Shaping a nanobody against a bacterial DUF2089 domain-containing protein

How can a binder cover greasy side chains without stranding the charged ones beside them? This mostly helical site on a bacterial DUF2089 domain-containing protein mixes proline, alanine, leucine and phenylalanine with aspartate and arginine, which need polar partners when water is displaced. All structures and binding outcomes here are computed, not measured.

The target sequence is: MARFVVRCPSCDGELRATRLGCQSCGTNLDGQFEIPALLQLSPDDLAFVTAFVRSSGSLKAMAQVLQISYPTVRNRLDEIIGRLDALEQGIARRRHEILDALEKGRLSAKEAEEALRKVGL

The starting nanobody, which serves as the first lead, is: EVQLVESGGGVVQPGGSLRLSCAASGSIFGLYDVAWYRQAPGKQRELVALIKSDGSTKSADSVKGRFTISRVNAKDTVYLQMNSLRPEDTALYYCYMLLNYAGLIADYWGQGTLVTVSS

Predicted complex (target, then binder):
Amino acid sequence: MARFVVRCPSCDGELRATRLGCQSCGTNLDGQFEIPALLQLSPDDLAFVTAFVRSSGSLKAMAQVLQISYPTVRNRLDEIIGRLDALEQGIARRRHEILDALEKGRLSAKEAEEALRKVGL
Amino acid sequence: EVQLVESGGGVVQPGGSLRLSCAASGSIFGLYDVAWYRQAPGKQRELVALIKSDGSTKSADSVKGRFTISRVNAKDTVYLQMNSLRPEDTALYYCYMLLNYAGLIADYWGQGTLVTVSS
């Protein structure tokens, strides 16, 4: 079974989802589909988030289940929050750069529209 | 970033003992299965022992009764106690971590620690 990846295994570039297939009826949806920031986290981070949700947001319960200290769980949560914020800031920065290029005449309105669509906001 | 550092390798006489350690960083250690693999010169890498996230263990037949794998999640560390060592146990021993949790899959390899059993 192939694992889901968000970075190109050949060049480490960002991947975009361009096709979704229905397993029941075979319908394919082609386009540029946004990958939510949460799904761009590493498998390690996603496993932490999943365990956090399964613990009903109790860091104490999570620390007990994972047999680690509460400060360790707290610090890891803060690190993940920071990574999510950075991912969202990166998307916002790319959006700002496209709009700036349009304002300065470096891109046409059509080119800017296409570029903004590719950012996937 | 998840990193694995093995230690405890060395030169030992037949019948001797060694304890290997694998220390992990950058992960939620308690969610991982951890294994020791070994590779002797000219041979393929083979599983030695596995300890699952739930604490259950499995060992290769060739080391059963002689090697014991254990884990201390609070220290992010897995140990391989190797007793009654034989010359055929000479190999580069690798730590391997596998995340298989809630449909999430990731794996990591250490750089290895050399064990030499010689008379």

Residues are numbered sequentially along each chain, not by an antibody scheme. All substitutions are in the nanobody.

Where does the L31G variant stand relative to the current lead? Far behind in predicted binding. L31, in the CDR1 loop, rests against target A47 and L66, and with glycine there the nanobody cannot be placed reliably. Losing the hydrophobic side chain and loosening the backbone may both contribute.

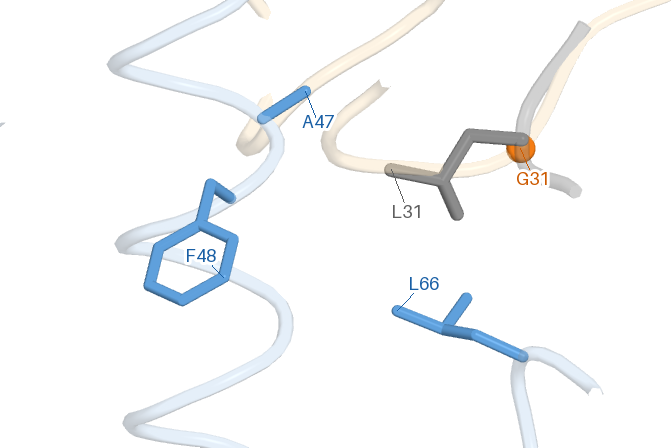
L31G is laid onto the earlier pose near target A47, F48 and L66, with the old side chain gray, the new residue orange and the target blue. The close-ups each come from a single predicted structure, whose polar contacts are dashed; the text counts only contacts that most of the models share.

Would I105L be worth keeping? Not especially; predicted binding barely changes. Either side chain at this CDR3 position only grazes target R3 and P43, so its shape probably matters little. Framework N73 picks up contact with target Q67, without evident benefit.

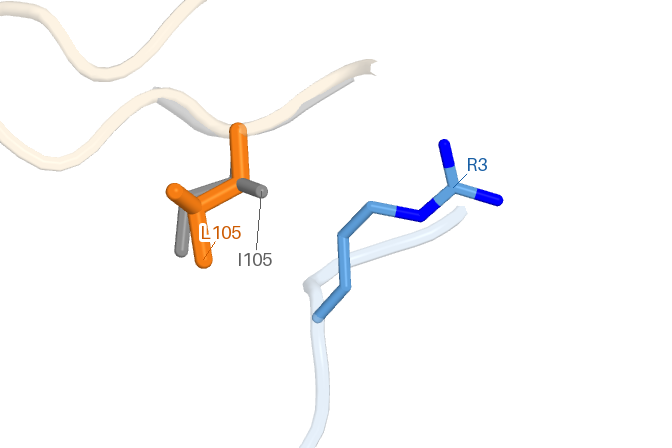
I105L is shown with target R3.

What is the binding outcome of G30T? A predicted improvement, making this the current lead. Glycine in CDR1 hardly reaches target L66, whereas threonine hydrogen-bonds to that residue's backbone and lies against Q67. Nanobody I28 and Y32 also gain contacts with target D44. Together these gains appear to outweigh some lost packing on target A47 and A51.

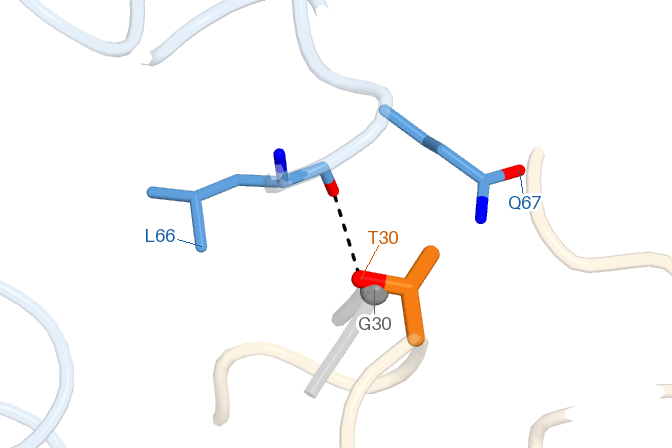
G30T is shown with target L66 and Q67.

Where does T30S/Y32W/Y108T stand against the current lead? Behind it, as modelled. S30 preserves threonine's contacts. W32 still hydrogen-bonds to target D44 but no longer packs against it, and T108 in CDR3 gives up tyrosine's faint contacts. Nanobody I28 loses target R76, while N73 gains a hydrogen bond to target Q67. A poorer fit around D44 is plausible, but no substitution is isolated.

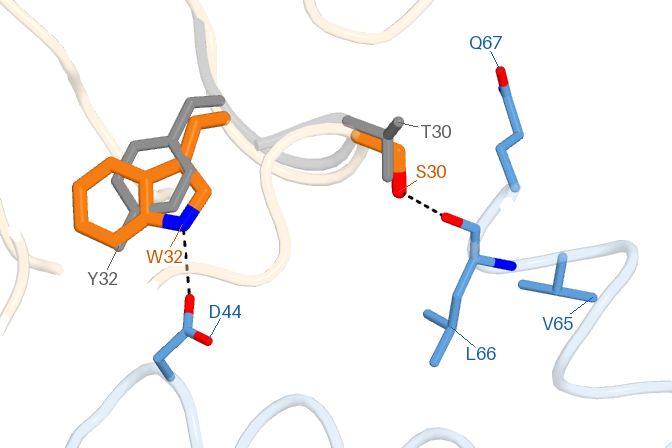
T30S and Y32W are shown with target D44, V65, L66 and Q67.

If S27N/T30N/Y101N were adopted, would it be worth keeping? No, predicted binding declines sharply. The lead's S27 brushes target D44 and R76, its T30 bonds to the target's L66 backbone, and its Y101, in CDR3, covers target A47 and T50. With polar asparagines in their place, no dependable complex emerges, and the loss cannot be assigned to one position.

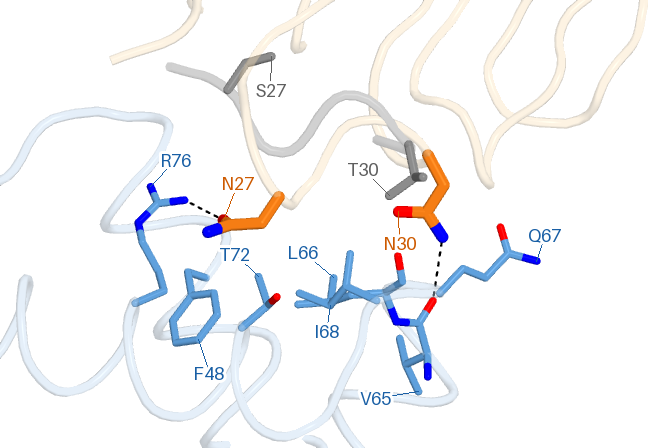
T30N and S27N are shown with target residues including F48, L66, Q67 and R76.

What does L31V/Y32I/L99M do to binding? It brings a large predicted reduction. The substitutions shorten the side chain against target L66, remove the hydrogen-bonding tyrosine at target D44, and put flexible methionine where CDR3 meets target P43. Any of these could matter, and the modelled arrangement is too uncertain to distinguish them.

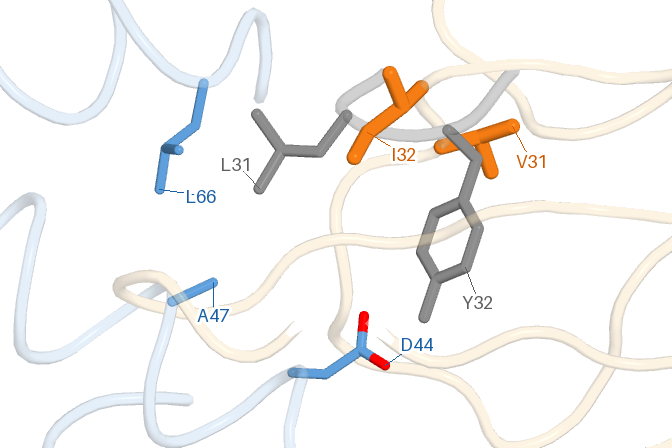
Y32I and L31V are laid onto the earlier pose near target D44, A47 and L66.

How does Y101S compare with the current lead? It falls behind in predicted binding. The tyrosine lies across target A47 and T50, while serine only skims A47. A small polar side chain seems unable to replace the ring's broad contact with the helix.

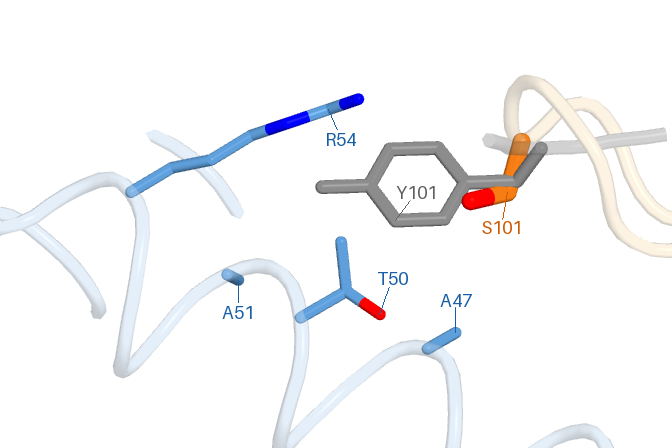
Y101S is shown with target A47, T50, A51 and R54.

Would Y101L be worth adopting? No, expected binding drops steeply. In place of tyrosine's packing on target A47 and T50, there is no trustworthy pose. Since hydrophobic leucine fares even worse than serine, the position probably needs something more particular, such as tyrosine's flat shape or reach.

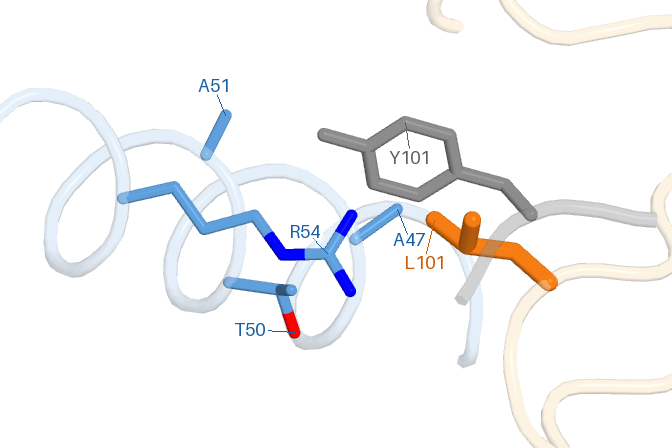
Y101L is shown with target A47, T50, A51 and R54.

What is the binding outcome of A106L? A large predicted reduction. This CDR3 alanine sits against target P43, and the leucine variant finds no convincing placement. The likely reason is crowding, with room for a methyl group but little more.

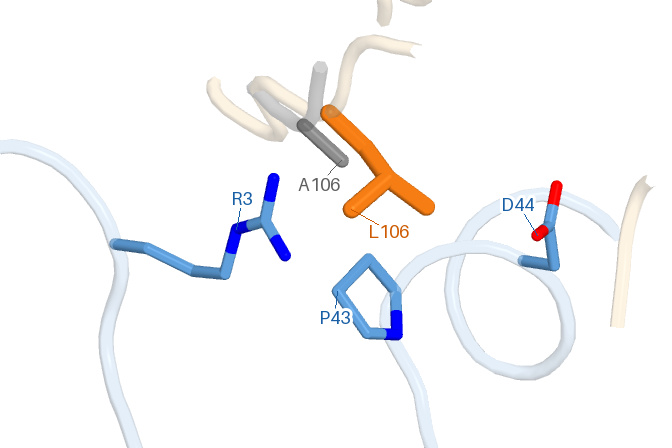
A106L is shown with target R3, P43 and D44.

Where does Y32R stand relative to the current lead? Behind it, by prediction. Arginine forms a salt bridge with target D44, replacing tyrosine's hydrogen bond and packing. Nanobody L99 and Y108 also gain contacts with D44, but I28 loses its backbone bond there and its contact with target R76. Pairing the charges apparently does not repay the disturbance to CDR1.

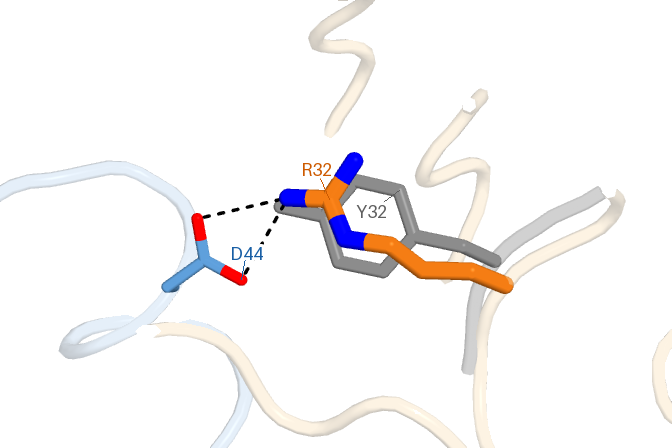
Y32R is shown with target D44.

Is L104I worth keeping for binding purposes? Yes, predicted binding improves, and the variant becomes the current lead. This CDR3 residue retains its contacts with target L46 and A47 and adds P43. Isoleucine branches closer to the backbone than leucine, which may fit the same hydrophobic bulk more closely to this patch.

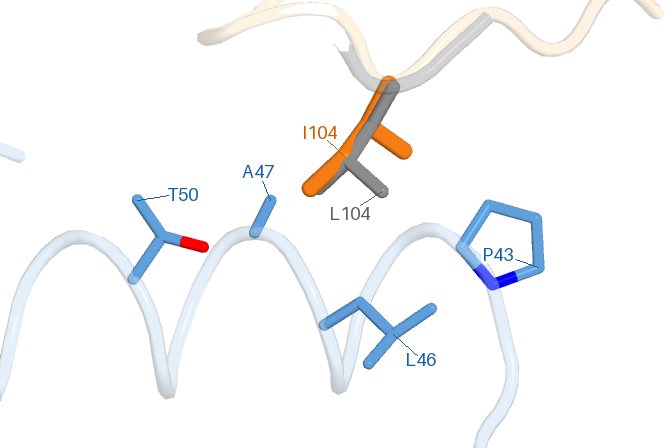
L104I is shown with target P43, L46, A47 and T50.

What is the effect of S27N/Y101L/I105P? A large reduction in computed binding, with no reliable pose. Nanobody S27 and I105 make only glancing contacts, whereas Y101 covers target A47 and T50. Y101L is very damaging alone and may suffice to explain this, though proline could also distort CDR3.

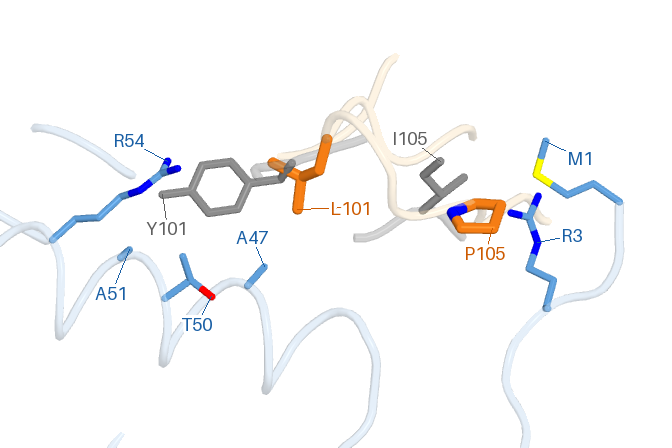
Y101L and I105P are laid onto the earlier pose near target R3, A47, T50, A51 and R54.

Where does G26A stand against the current lead? Level in predicted binding, so the lead is unchanged. Glycine in CDR1 scarcely meets target D44 and R76, while alanine's backbone hydrogen-bonds to R76. Nanobody S27 and V2 gain contacts with target D44 as I28 loses its hold on D44 and R76, which looks like an even trade.

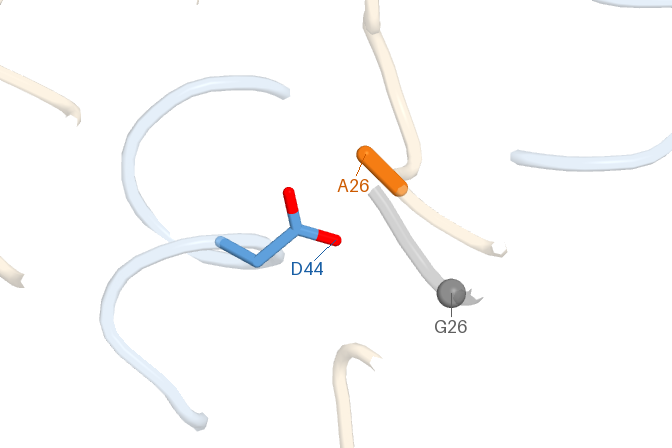
G26A is shown with target D44.

Would I28L be worth keeping? Not especially; modelled binding hardly moves. This CDR1 residue keeps its backbone bond to target D44 and its contact with F48, while its other packing moves from target D44 and R76 to A47. Either hydrophobic shape seems acceptable.

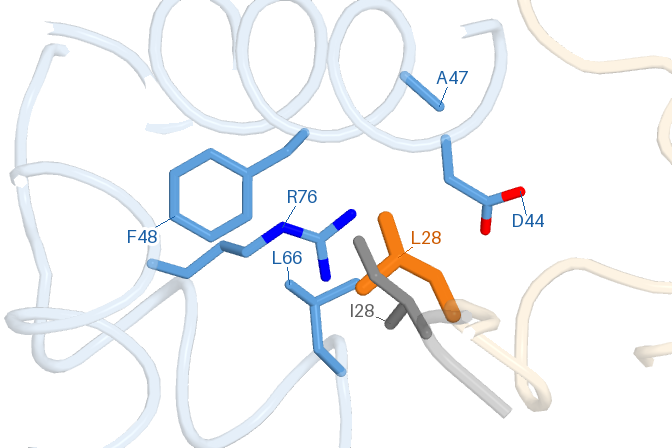
I28L is shown with target D44, A47, F48, L66 and R76.

What is the binding outcome of Y32G? A large predicted reduction. Tyrosine's hydrogen bond and packing at target D44 vanish, and the nanobody shifts. Its I28 and T30 lose their hydrogen bonds to the target, although Y101 gains contact with target A51. This suggests that Y32 helps position the whole CDR1 loop.

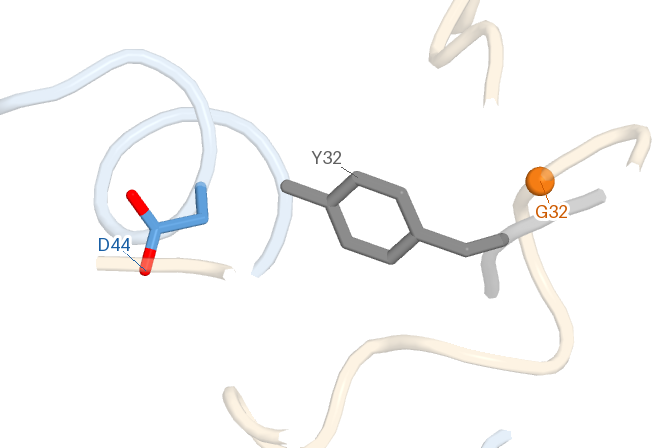
Y32G is shown with target D44.

How does G26A/I28V/T30A compare with the current lead? It is ahead in predicted binding and takes over as lead. The A26 backbone bonds to target R76, and nanobody S27 and V2 engage target D44, as with G26A alone. V28 leaves target D44 and R76 to sit against A47, F48 and L66. A30 gives up threonine's hydrogen bond and contact with target Q67, and rests on target L66. The loop may now match polar and greasy surfaces more neatly, but the gain belongs to the combination.

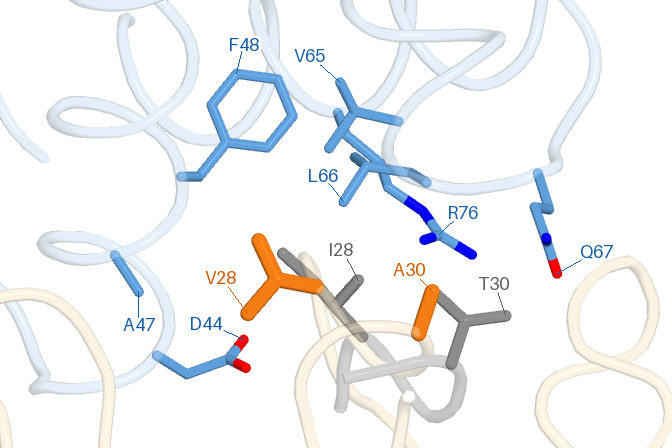
I28V and T30A are shown with target residues including D44, A47, F48 and L66.

If L31A were adopted, would it be worth keeping? No, predicted binding declines. Leucine reaches target L66, while alanine makes no lasting contact. Together with the glycine result, this points to a need for hydrophobic reach here.

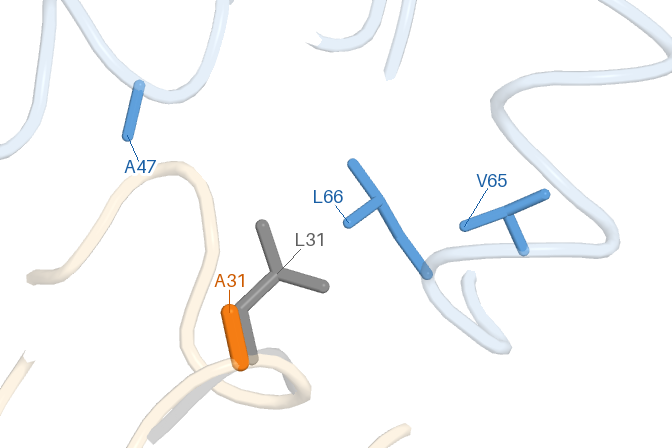
L31A is shown with target A47, V65 and L66.

What does L99I do to binding? No meaningful shift is predicted, and the lead keeps leucine. L99 in CDR3 lies against target P43 and A47, while isoleucine only brushes A47. The contacts do not explain why this loss costs so little.

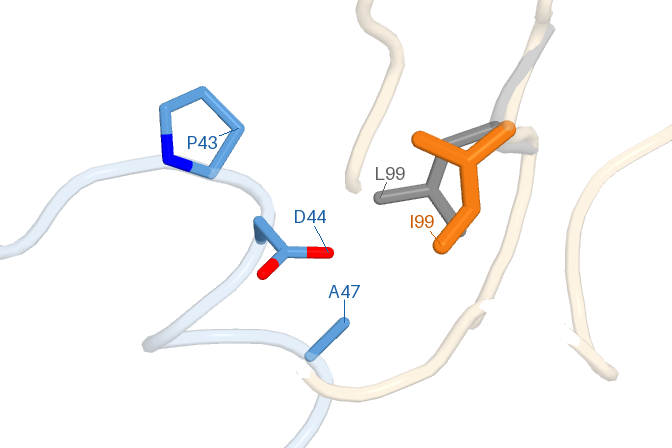
L99I is shown with target P43, D44 and A47.

The best design overall carries G26A/I28V/G30A/L104I relative to the start. Its predicted binding is far better, and its interface is modelled with moderate confidence.

Its sequence is: EVQLVESGGGVVQPGGSLRLSCAASASVFALYDVAWYRQAPGKQRELVALIKSDGSTKSADSVKGRFTISRVNAKDTVYLQMNSLRPEDTALYYCYMLLNYAGIIADYWGQGTLVTVSS

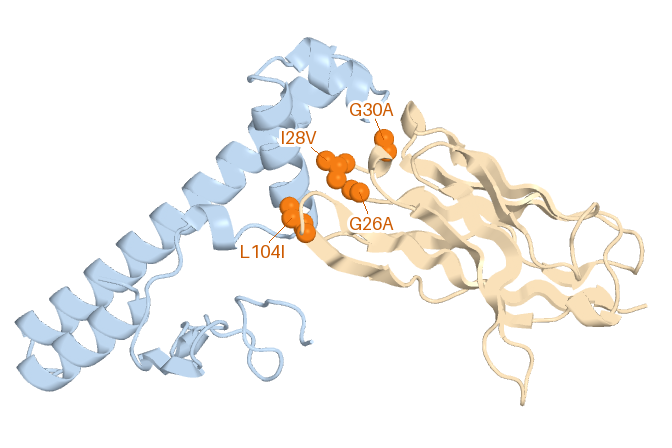
The final complex shows the target in pale blue, the nanobody in pale orange and the side chains that differ from the start as orange spheres.

What does this target want from a binder? In CDR1, the predictions favor backbone and serine hydrogen bonds from A26 and S27 to the target's charged D44, D45 and R76, with Y32 both bonding to and packing against D44. Hydrophobic V28, A30 and L31 gather around target L66, with V28 also reaching A47 and F48. In CDR3, they favor tyrosine at 101 along target A47 to R54, isoleucine at 104 over target P43, L46 and A47, and a small alanine at 106. The final model also has salt bridges from nanobody D76 to target R76 and from nanobody D107 to target R3, though no variant tests them.

Swaps between leucine and isoleucine appear tolerated at nanobody positions 28, 99 and 105. The predictions argue against shortening L31, putting bulk at 106, or replacing the tyrosine at 32 or 101, even with a side chain whose charge or greasiness looks suitable.